Designing an antibody Fv against PilH

The target is the twitching motility response regulator PilH, from Gammaproteobacteria.

Target sequence: MARILIVDDSPSQLMGIRRIVEKLGHQALTAEDGQAGVEAAKRELPDLILMDVVMPNLNGFQATRSITRDPATKHIPVVLVTTKDQDTDRVWGMRQGAKAYLTKPFSEVELSDTIVRTIGDQAPPAAE

Starting heavy chain (HC) and light chain (LC), each numbered sequentially: VH: QVQLQESGPGLVKPSETLSLTCTVSGFSINNSFLHWVRQAPGKGLEWLGVILADEMKHYNTPFTSRLTISVDTSKNQFSLKLSSVTAADTAVYYCAREDEDLLLHWGQGTLVTVSS VL: EIVLTQSPDFQSVTPKEKVTITCRASQSVEDFLHWYQQKPDQSPKLLIKHTSELASGIPSRFSGSGSGTDFTLTINSLEAEDAATYYCQQVYDVSLTFGQGTKLEIK

Backbone model:
């Protein structure tokens, strides 16, 4: 059982992703924008973050960079889950330190497989 | 020990395609952002583009129509092709590996001259 | 495109003097600004990372400062081996850019 933070400003997307996360036997945590996502990552120290990119104010690329550059949260794997599907967007997302990049629309199987592979990778040391 | 080595023809005729290969050792290409950078004689550094092992790539805007970067993970190599070259493409070409946003490891560079 | 403008383009300096090189960005790059040293006929070598952190093996006479759009590389007591060209480079954008370079020569 893992604690998975879902960051997305769409209530329907949040609910859909939450359902898949809970179906896999994990605890879902939610945040409704990029800044709230960064704060929740620091507070909750989840085992995985599913991060939407297109959000007002602080977008998912910026939020991911904030998480991956902070010594307190840099160990947490971030998966970007987004409609942005150009090669440049993927290069940029991976440069921010994301572990994976999942393009919307995605199937339940695609999301499930991505979660399993990313949690299955060795986690970084616990936060100090 | 991380090493990068550029190879390819040192002379290319105008209008032809410049083609270079970077051979890497001491690290897995699968875990790296791989760059091409060039330097015209007496001039500054000019970034050309980046590629990841899964072929995701981004090119510097002026080169998008002429540049192709590719990777061959089985050979630990990545390559550059620049089509329709002119004398303005005469430069030392470097391959480089990015580690945590740093161009930390560079090849020694290879001079390519575009001349008839 | 983020343009980096260095000053000066060239400086002839006496050993032991303090040298200051500036880099100005056309828009904020926060602290995502690196400095490289390139000696003649050599590839570039990382000198300063993220504005102010010395790279491994770099002498403490080198330092970096600044933020946003205005950055400075300082050599507090120039050595003869510091004769080289220095480049700033940003990684704030997906497209990387370098400054035009500052060449230092020893008098």
């Amino acid at each position: 059982m893992a604690r998975i933070l879902i960051v997305d400003d769409s209530p329907s997307q949040l609910m859909g992703i939450r359902r898949i996360v809970e179906k896999l036997g994990h605890q879902a945590l939610t945040a409704e924008d990029g800044q709230a996502g960064v704060e929740a990552a620091k507070r909750e120290l989840p085992d995985l973050i599913l991060m939407d990119v297109v959000m007002p104010n602080l977008n998912g690329f910026q939020a991911t960079r904030s998480i991956t550059r902070d010594p307190a949260t840099k160990h947490i794997p971030v998966v970007l889950v987004t409609t942005k599907d150009q090669d440049t967007d993927r290069v940029w997302g991976m440069r921010q330190g994301a572990k994976a990049y999942l393009t919307k629309p995605f199937s339940e199987v695609e999301l499930s497989d991505t979660i399993v592979r990313t949690i299955g990778d060795q986690a970084p040391p616990a936060a100090e | 020990q991380v090493q990068l080595q550029e190879s390819g023809p040192g002379l290319v005729k105008p209008s032809e395609t410049l083609s270079l290969t970077c051979t890497v050792s001491g690290f897995s290409i699968n875990n790296s952002f791989l760059h091409w950078v060039r330097q015209a004689p007496g001039k500054g550094l000019e970034w050309l583009g980046v590629i990841l092992a899964d072929e995701m790539k981004h090119y510097n805007t002026p080169f998008t129509s002429r540049l192709t970067i590719s990777v061959d993970t089985s050979k630990n190599q990545f390559s550059l092709k620049l089509s329709s070259v002119t004398a303005a493409d005469t430069a030392v070409y470097y391959c480089a590996r990015e580690d945590e946003d740093l161009l930390l490891h560079w090849g020694q560079g290879t001079l390519v001259t575009v001349s008839s | 495109e983020i343009v980096l403008t260095q000053s000066p383009d060239f400086q002839s300096v006496t050993p032991k003097e303090k040298v200051t090189i500036t880099c100005r960005a056309s828009q904020s790059v926060e602290d995502f600004l690196h400095w490289y040293q390139q000696k003649p006929d050599q590839s570039p070598k990382l000198l300063i990372k993220h504005t102010s952190e010395l790279a491994s093996g770099i002498p403490s006479r080198f330092s970096g400062s600044g933020s946003g759009t205005d950055f400075t590389l300082t050599i507090n007591s120039l050595e003869a081996e510091d004769a080289a060209t220095y480049y700033c480079q940003q990684v704030y954008d997906v497209s990387l850019t370098f400054g035009q370079g500052t060449k230092l020569e020893i008098k």

Everything said here about structures and binding comes from computed predictions rather than measurements.

We begin with three changes made together: HC L52W, LC F32Q and LC D93F. Predicted affinity decreases. In the starting design, HC Leu52 rests against target Val91 and Met94, LC Phe32 lies against target Arg65, and LC Asp93 grazes target Trp92 and Arg95. The variant cannot be placed reliably on PilH, so we have no new contacts to compare. The starting design remains the current lead.

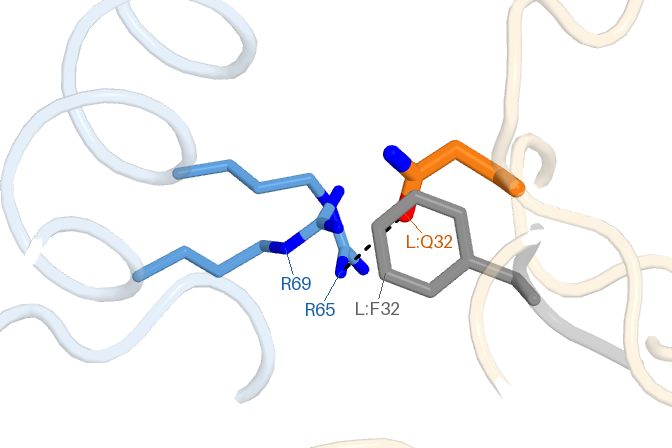
LC F32Q is shown near target Arg65 and Arg69, with the old side chain gray, the new one orange and the target residues blue. The close-ups each come from a single predicted structure, whose polar contacts are dashed; some don't hold up in repeat predictions, and the text doesn't count them.

Round two combines HC F33Y, HC M56H and LC L96N, and predicted affinity decreases sharply. Beforehand, HC Phe33 meets target Met94 and Arg95, HC Met56 meets target Asp87 and Arg90, and LC Leu96 just reaches Arg95. All three replacements are more polar, which might weaken this packing, but without a trustworthy pose that is a guess. We keep none of them.

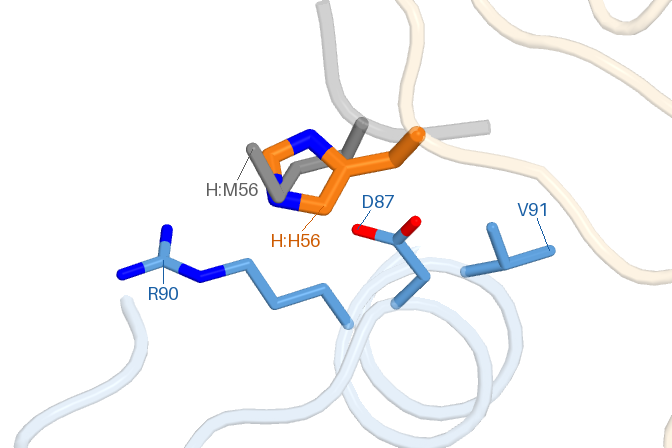
HC M56H is shown with target Asp87, Arg90 and Val91.

Next come HC L52V, HC H58Y and LC L96Q. The result is a large decrease in predicted affinity. Valine shortens the side chain facing target Val91 and Met94, tyrosine replaces a histidine that hydrogen-bonds to target Thr88, and glutamine replaces the leucine near target Arg95. No dependable arrangement emerges to tell us which matters, and the current lead stays.

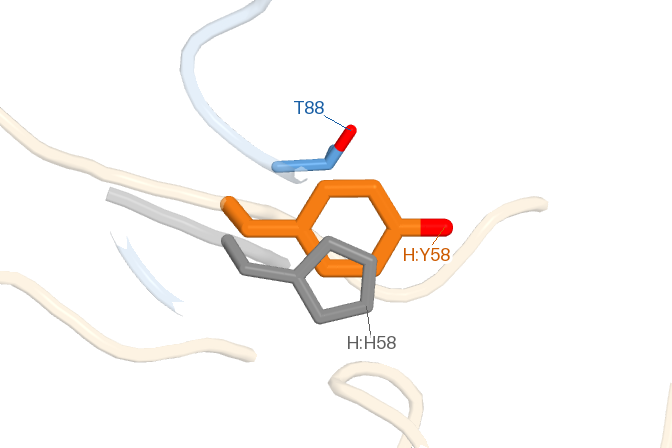
HC H58Y appears beside target Thr88.

In round four, HC F33Q, HC E55H and LC D93I leave predicted affinity about the same. HC Gln33 only brushes target Val91 and Met94, where phenylalanine packed against Met94 and Arg95. HC His55 loses the glutamate's faint contact with target Asp87, while LC Ile93 gains a backbone hydrogen bond to target Arg95.

The binder also shifts. HC Glu100, HC Asp101 and LC Phe32 settle against target Gly97, Arg95 and Trp92 respectively, as HC Met56 leaves target Arg90 and HC His58 leaves target Thr88. Gains and losses may roughly cancel, and we stay with the starting design.

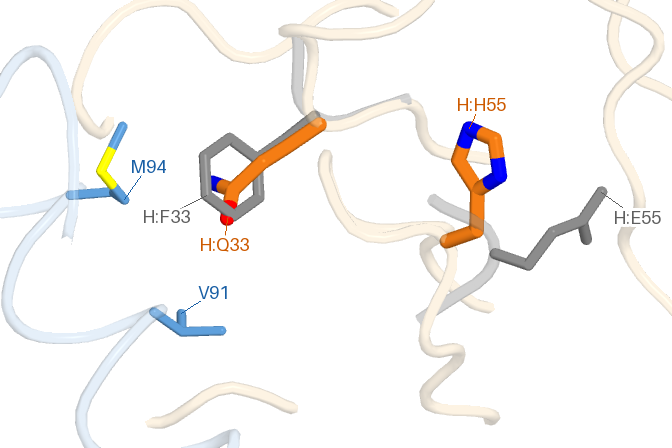
HC F33Q and HC E55H are shown with target Val91 and Met94, the old binder overlaid on the new pose.

Round five pairs HC H58N with LC Y92V. Predicted affinity decreases, so both are dropped. The histidine offered packing and a hydrogen bond to target Thr88, and the tyrosine lightly touched target Arg65 and Trp92. The smaller replacements may fall short of those partners, although the modelled complex is too uncertain to show it.

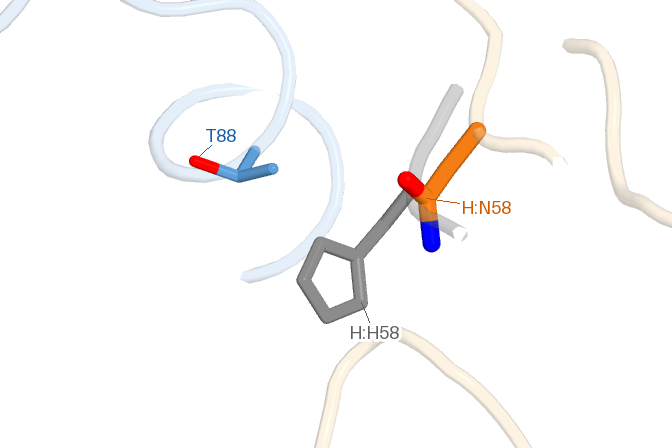
HC H58N is drawn next to target Thr88.

Round six makes a single change, LC V94P, and predicted affinity increases greatly. The valine packed against target Thr88 and Trp92. Proline keeps the Trp92 contact, gives up Thr88, and gains a backbone hydrogen bond to target Arg95. Because its ring restricts the backbone, proline may hold this loop, CDR-L3, in a shape that presents a carbonyl to the arginine, while offering the tryptophan a compact nonpolar surface. The gain comes even though HC His58 loses its hydrogen bond to target Thr88. This design becomes the current lead.

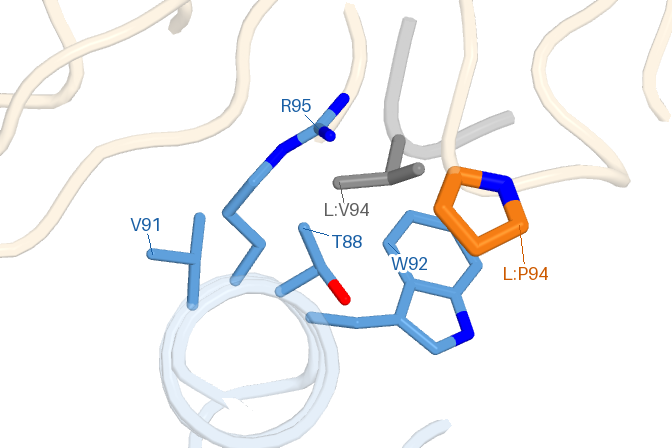
LC V94P is shown among target Thr88, Val91, Trp92 and Arg95.

On that background we try LC F32L with LC V91I. Predicted affinity decreases steeply. LC Leu32 still lies against target Arg65, but LC Ile91 packs against target Arg95 in place of the valine's backbone hydrogen bond to Arg65. An aromatic face can attract arginine's flat, charged end in a way leucine cannot, so either change could loosen the hold on Arg65. Neither is retained.

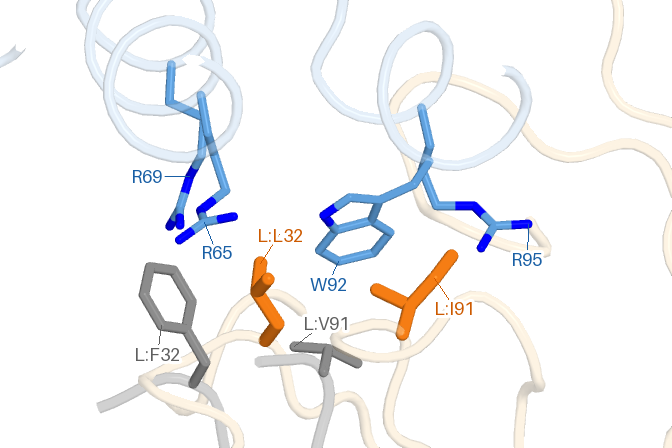
LC V91I and LC F32L appear with target Arg65, Arg69, Trp92 and Arg95.

Round eight brings HC F33L, HC H58R and HC E100W, with a large decrease in predicted affinity. HC Leu33 keeps target Met94 but exchanges Arg95 for Val91. HC Arg58 trades packing against target Thr88 for a salt bridge to Asp89. HC Trp100 lies against target Thr68 and Gly97, and the glutamate's salt bridge to target Lys74 is gone.

As the pose shifts, HC Asp54 pairs with target Arg90, and HC Asp101 and LC Val91 move against target Arg95, giving up their respective salt bridge to Arg69 and backbone hydrogen bond to Arg65. The new contacts apparently cannot replace the links to this basic patch. The current lead stands.

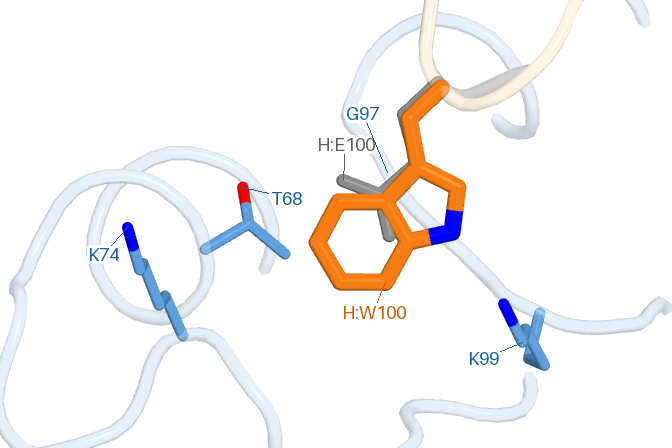
HC E100W is shown with target Thr68, Lys74, Gly97 and Lys99, the old binder superimposed on the new pose.

In round nine the changes are HC M56L and HC H58D, both in CDR-H2. Here predicted affinity increases. In the current lead, HC Met56 packs only against target Arg90, whereas leucine also reaches Asp87 and Val91. HC Asp58 keeps the packing against target Thr88, restores a hydrogen bond to it and meets Val91. Elsewhere, LC Tyr92 gains a backbone hydrogen bond to target Arg65. Branched leucine may fit this helix surface more snugly, and a carboxylate is a good partner for a threonine hydroxyl, but we cannot divide the credit. Both changes carry forward.

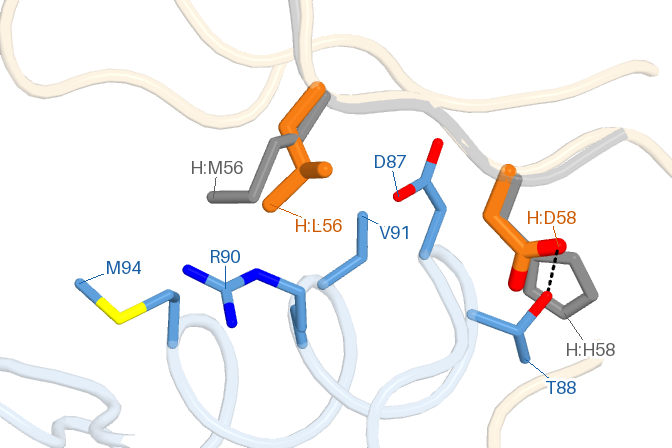
HC M56L and HC H58D are drawn with target Asp87, Thr88, Arg90, Val91 and Met94.

Round ten alters CDR-H3 with HC D99E, HC L103F and HC L104E. Predicted affinity increases, and all three join the current lead. None of these positions makes steady contact with PilH before or after, so the contacts do not explain the gain. An effect on loop shape or overall charge is possible.

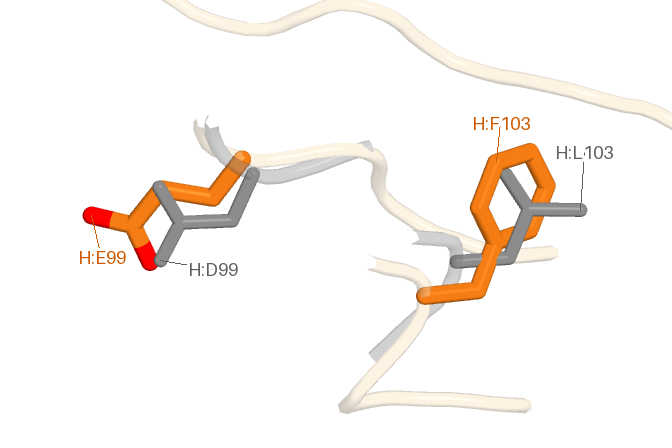
HC D99E and HC L103F are shown, with no target residue close enough to draw.

Now take HC L52I together with LC D93Y. Predicted affinity decreases markedly, and the pair is set aside. HC Ile52 holds on to target Val91 but loses the leucine's contact with Met94, while HC Leu56 picks up packing against Val91. LC Tyr93 skims target Trp92, just as aspartate did. The lost methionine contact is a plausible cause, since isoleucine has leucine's size but branches closer to the backbone, though the tyrosine may also contribute.

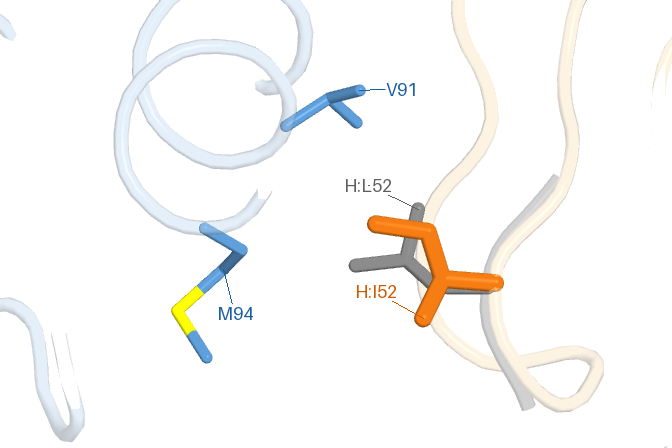
HC L52I appears with target Val91 and Met94.

With HC F33Y, HC E98W and LC L96I in round twelve, predicted affinity decreases. HC Tyr33 stays against target Met94 and hydrogen-bonds to its backbone, but no longer packs against Arg95. HC Trp98 lies against that arginine, where glutamate made a salt bridge, and LC Ile96 grazes it as leucine did. Target Arg69 loses HC Glu100, but gains a salt bridge from LC Asp31 and packing from LC His50. A poorer grip on target Arg95 may outweigh those additions, and we keep the current lead.

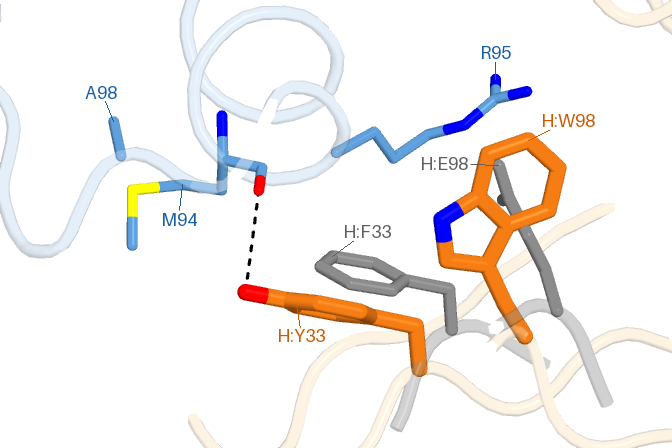
HC F33Y and HC E98W are shown with target Met94, Arg95 and Ala98.

Round thirteen tests LC A55M, and predicted affinity is essentially unchanged. Neither alanine nor methionine at this CDR-L2 position makes lasting contact with PilH, so the longer side chain seems to add nothing. Alanine stays.

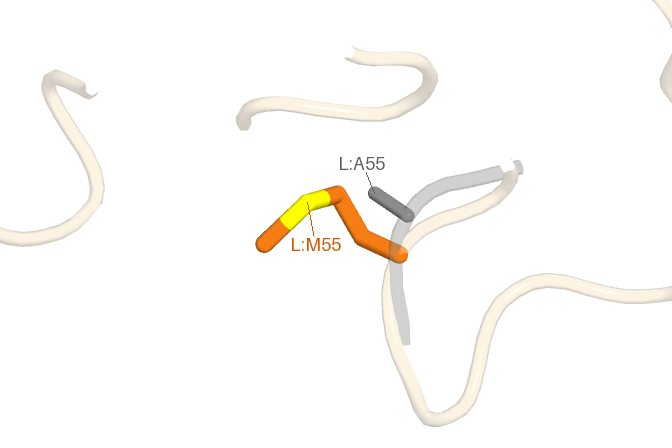
LC A55M is shown, with no target residue near enough to include.

Round fourteen is LC D93T. Predicted affinity holds about level. Threonine, like the aspartate before it, makes only glancing contact with target Trp92, which suggests that the negative charge here matters little. The change is not adopted.

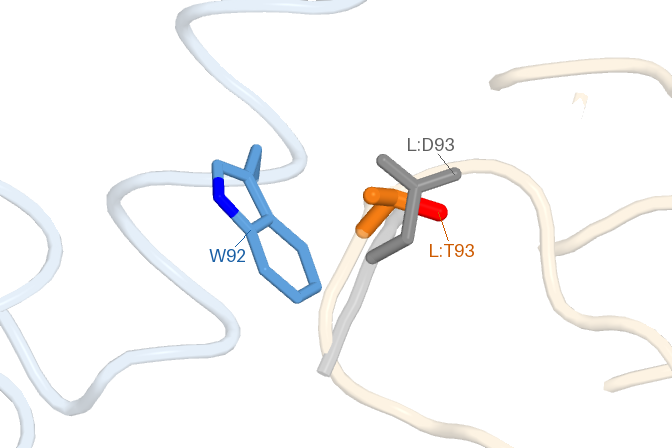
LC D93T is drawn beside target Trp92.

In round fifteen, HC E100R and LC Y92W together decrease predicted affinity. HC Glu100 packed against target Arg69 and formed a salt bridge with Lys74, while arginine merely brushes target Thr68 and Arg69. LC Trp92 packs against target Gln62, replacing the tyrosine's light contacts with Gln62, Arg65 and Trp92. Putting a positive charge beside basic target residues is the likelier problem, although it is not tested alone. Both changes are left behind.

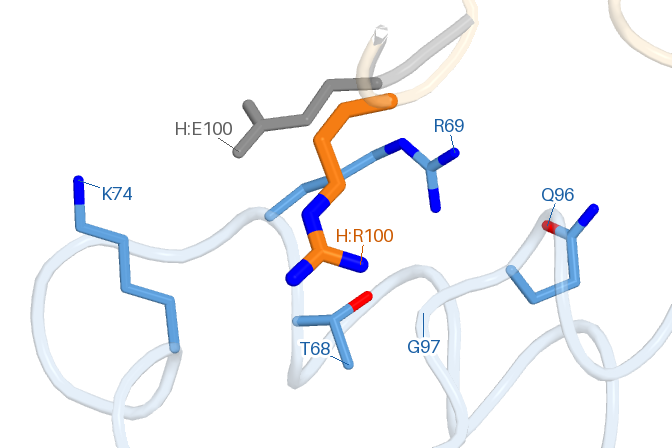
HC E100R appears with target Thr68, Arg69, Lys74, Gln96 and Gly97.

Round sixteen combines LC F32R and LC P94L. Predicted affinity decreases by a wide margin. LC Arg32 has no stable target contact, where phenylalanine lay against target Arg65. The binder takes a different pose, with LC Leu94 against target Arg65, Arg95 and Gln96, and without the proline's Trp92 packing or backbone hydrogen bond to Arg95. Charge repulsion and a more flexible loop could both contribute. The current lead is unchanged.

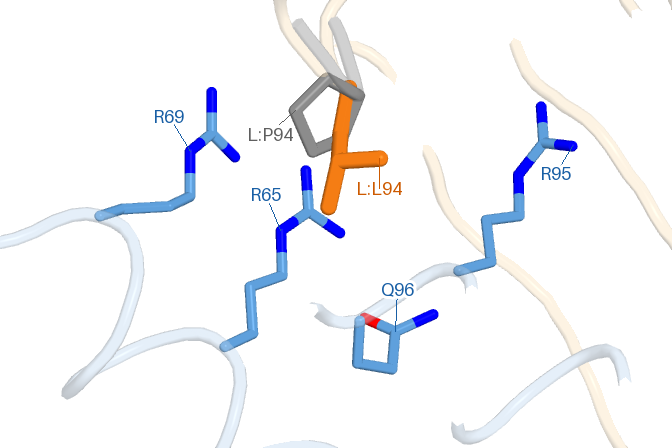
LC P94L is shown with target Arg65, Arg69, Arg95 and Gln96, the old binder laid over the new pose.

The best design overall is the one from round ten, carrying LC V94P and HC M56L, H58D, D99E, L103F and L104E. Its predicted affinity is far higher than that of the starting design, and its interface is modelled with confidence.

Its sequence is: VH: QVQLQESGPGLVKPSETLSLTCTVSGFSINNSFLHWVRQAPGKGLEWLGVILADELKDYNTPFTSRLTISVDTSKNQFSLKLSSVTAADTAVYYCAREEEDLFEHWGQGTLVTVSS VL: EIVLTQSPDFQSVTPKEKVTITCRASQSVEDFLHWYQQKPDQSPKLLIKHTSELASGIPSRFSGSGSGTDFTLTINSLEAEDAATYYCQQVYDPSLTFGQGTKLEIK

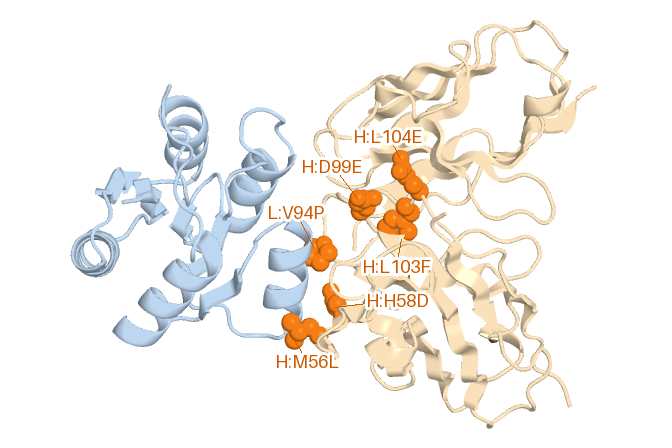
The whole final complex is shown with PilH pale blue, the binder pale orange, and side chains that differ from the start as orange spheres.

So what does PilH want from a binder? Along the target's helical stretch from Asp87 to Arg95, the predictions favor closely fitting nonpolar side chains: HC Phe33 against Met94 and Arg95, HC Leu52 against Val91 and Met94, and HC Leu56 against Asp87 and Arg90. HC Asp58, favored jointly with Leu56, sits against target Thr88, though its hydrogen bond does not persist in the final model. The clearest single preference is LC Pro94, which packs against target Trp92 and makes a backbone hydrogen bond to Arg95.

For the target's basic residues, the predictions favor acidic and aromatic partners. HC Glu98 pairs with target Arg95, and HC Glu100 pairs with target Lys74 while resting on Arg69. Target Arg65 is held by the ring of LC Phe32 and the backbone of LC Val91. Away from the contacts, HC Glu99, Phe103 and Glu104 are favored as a group, while LC A55M and LC D93T make little difference.

The predictions argue against replacing the two salt-bridging glutamates with bulky or positive residues, removing the ring at LC position 32, reshaping HC Leu52 or LC Val91, and giving up the proline. Those warnings come from changes made in combination, so each is less certain than the case for LC Pro94 over valine.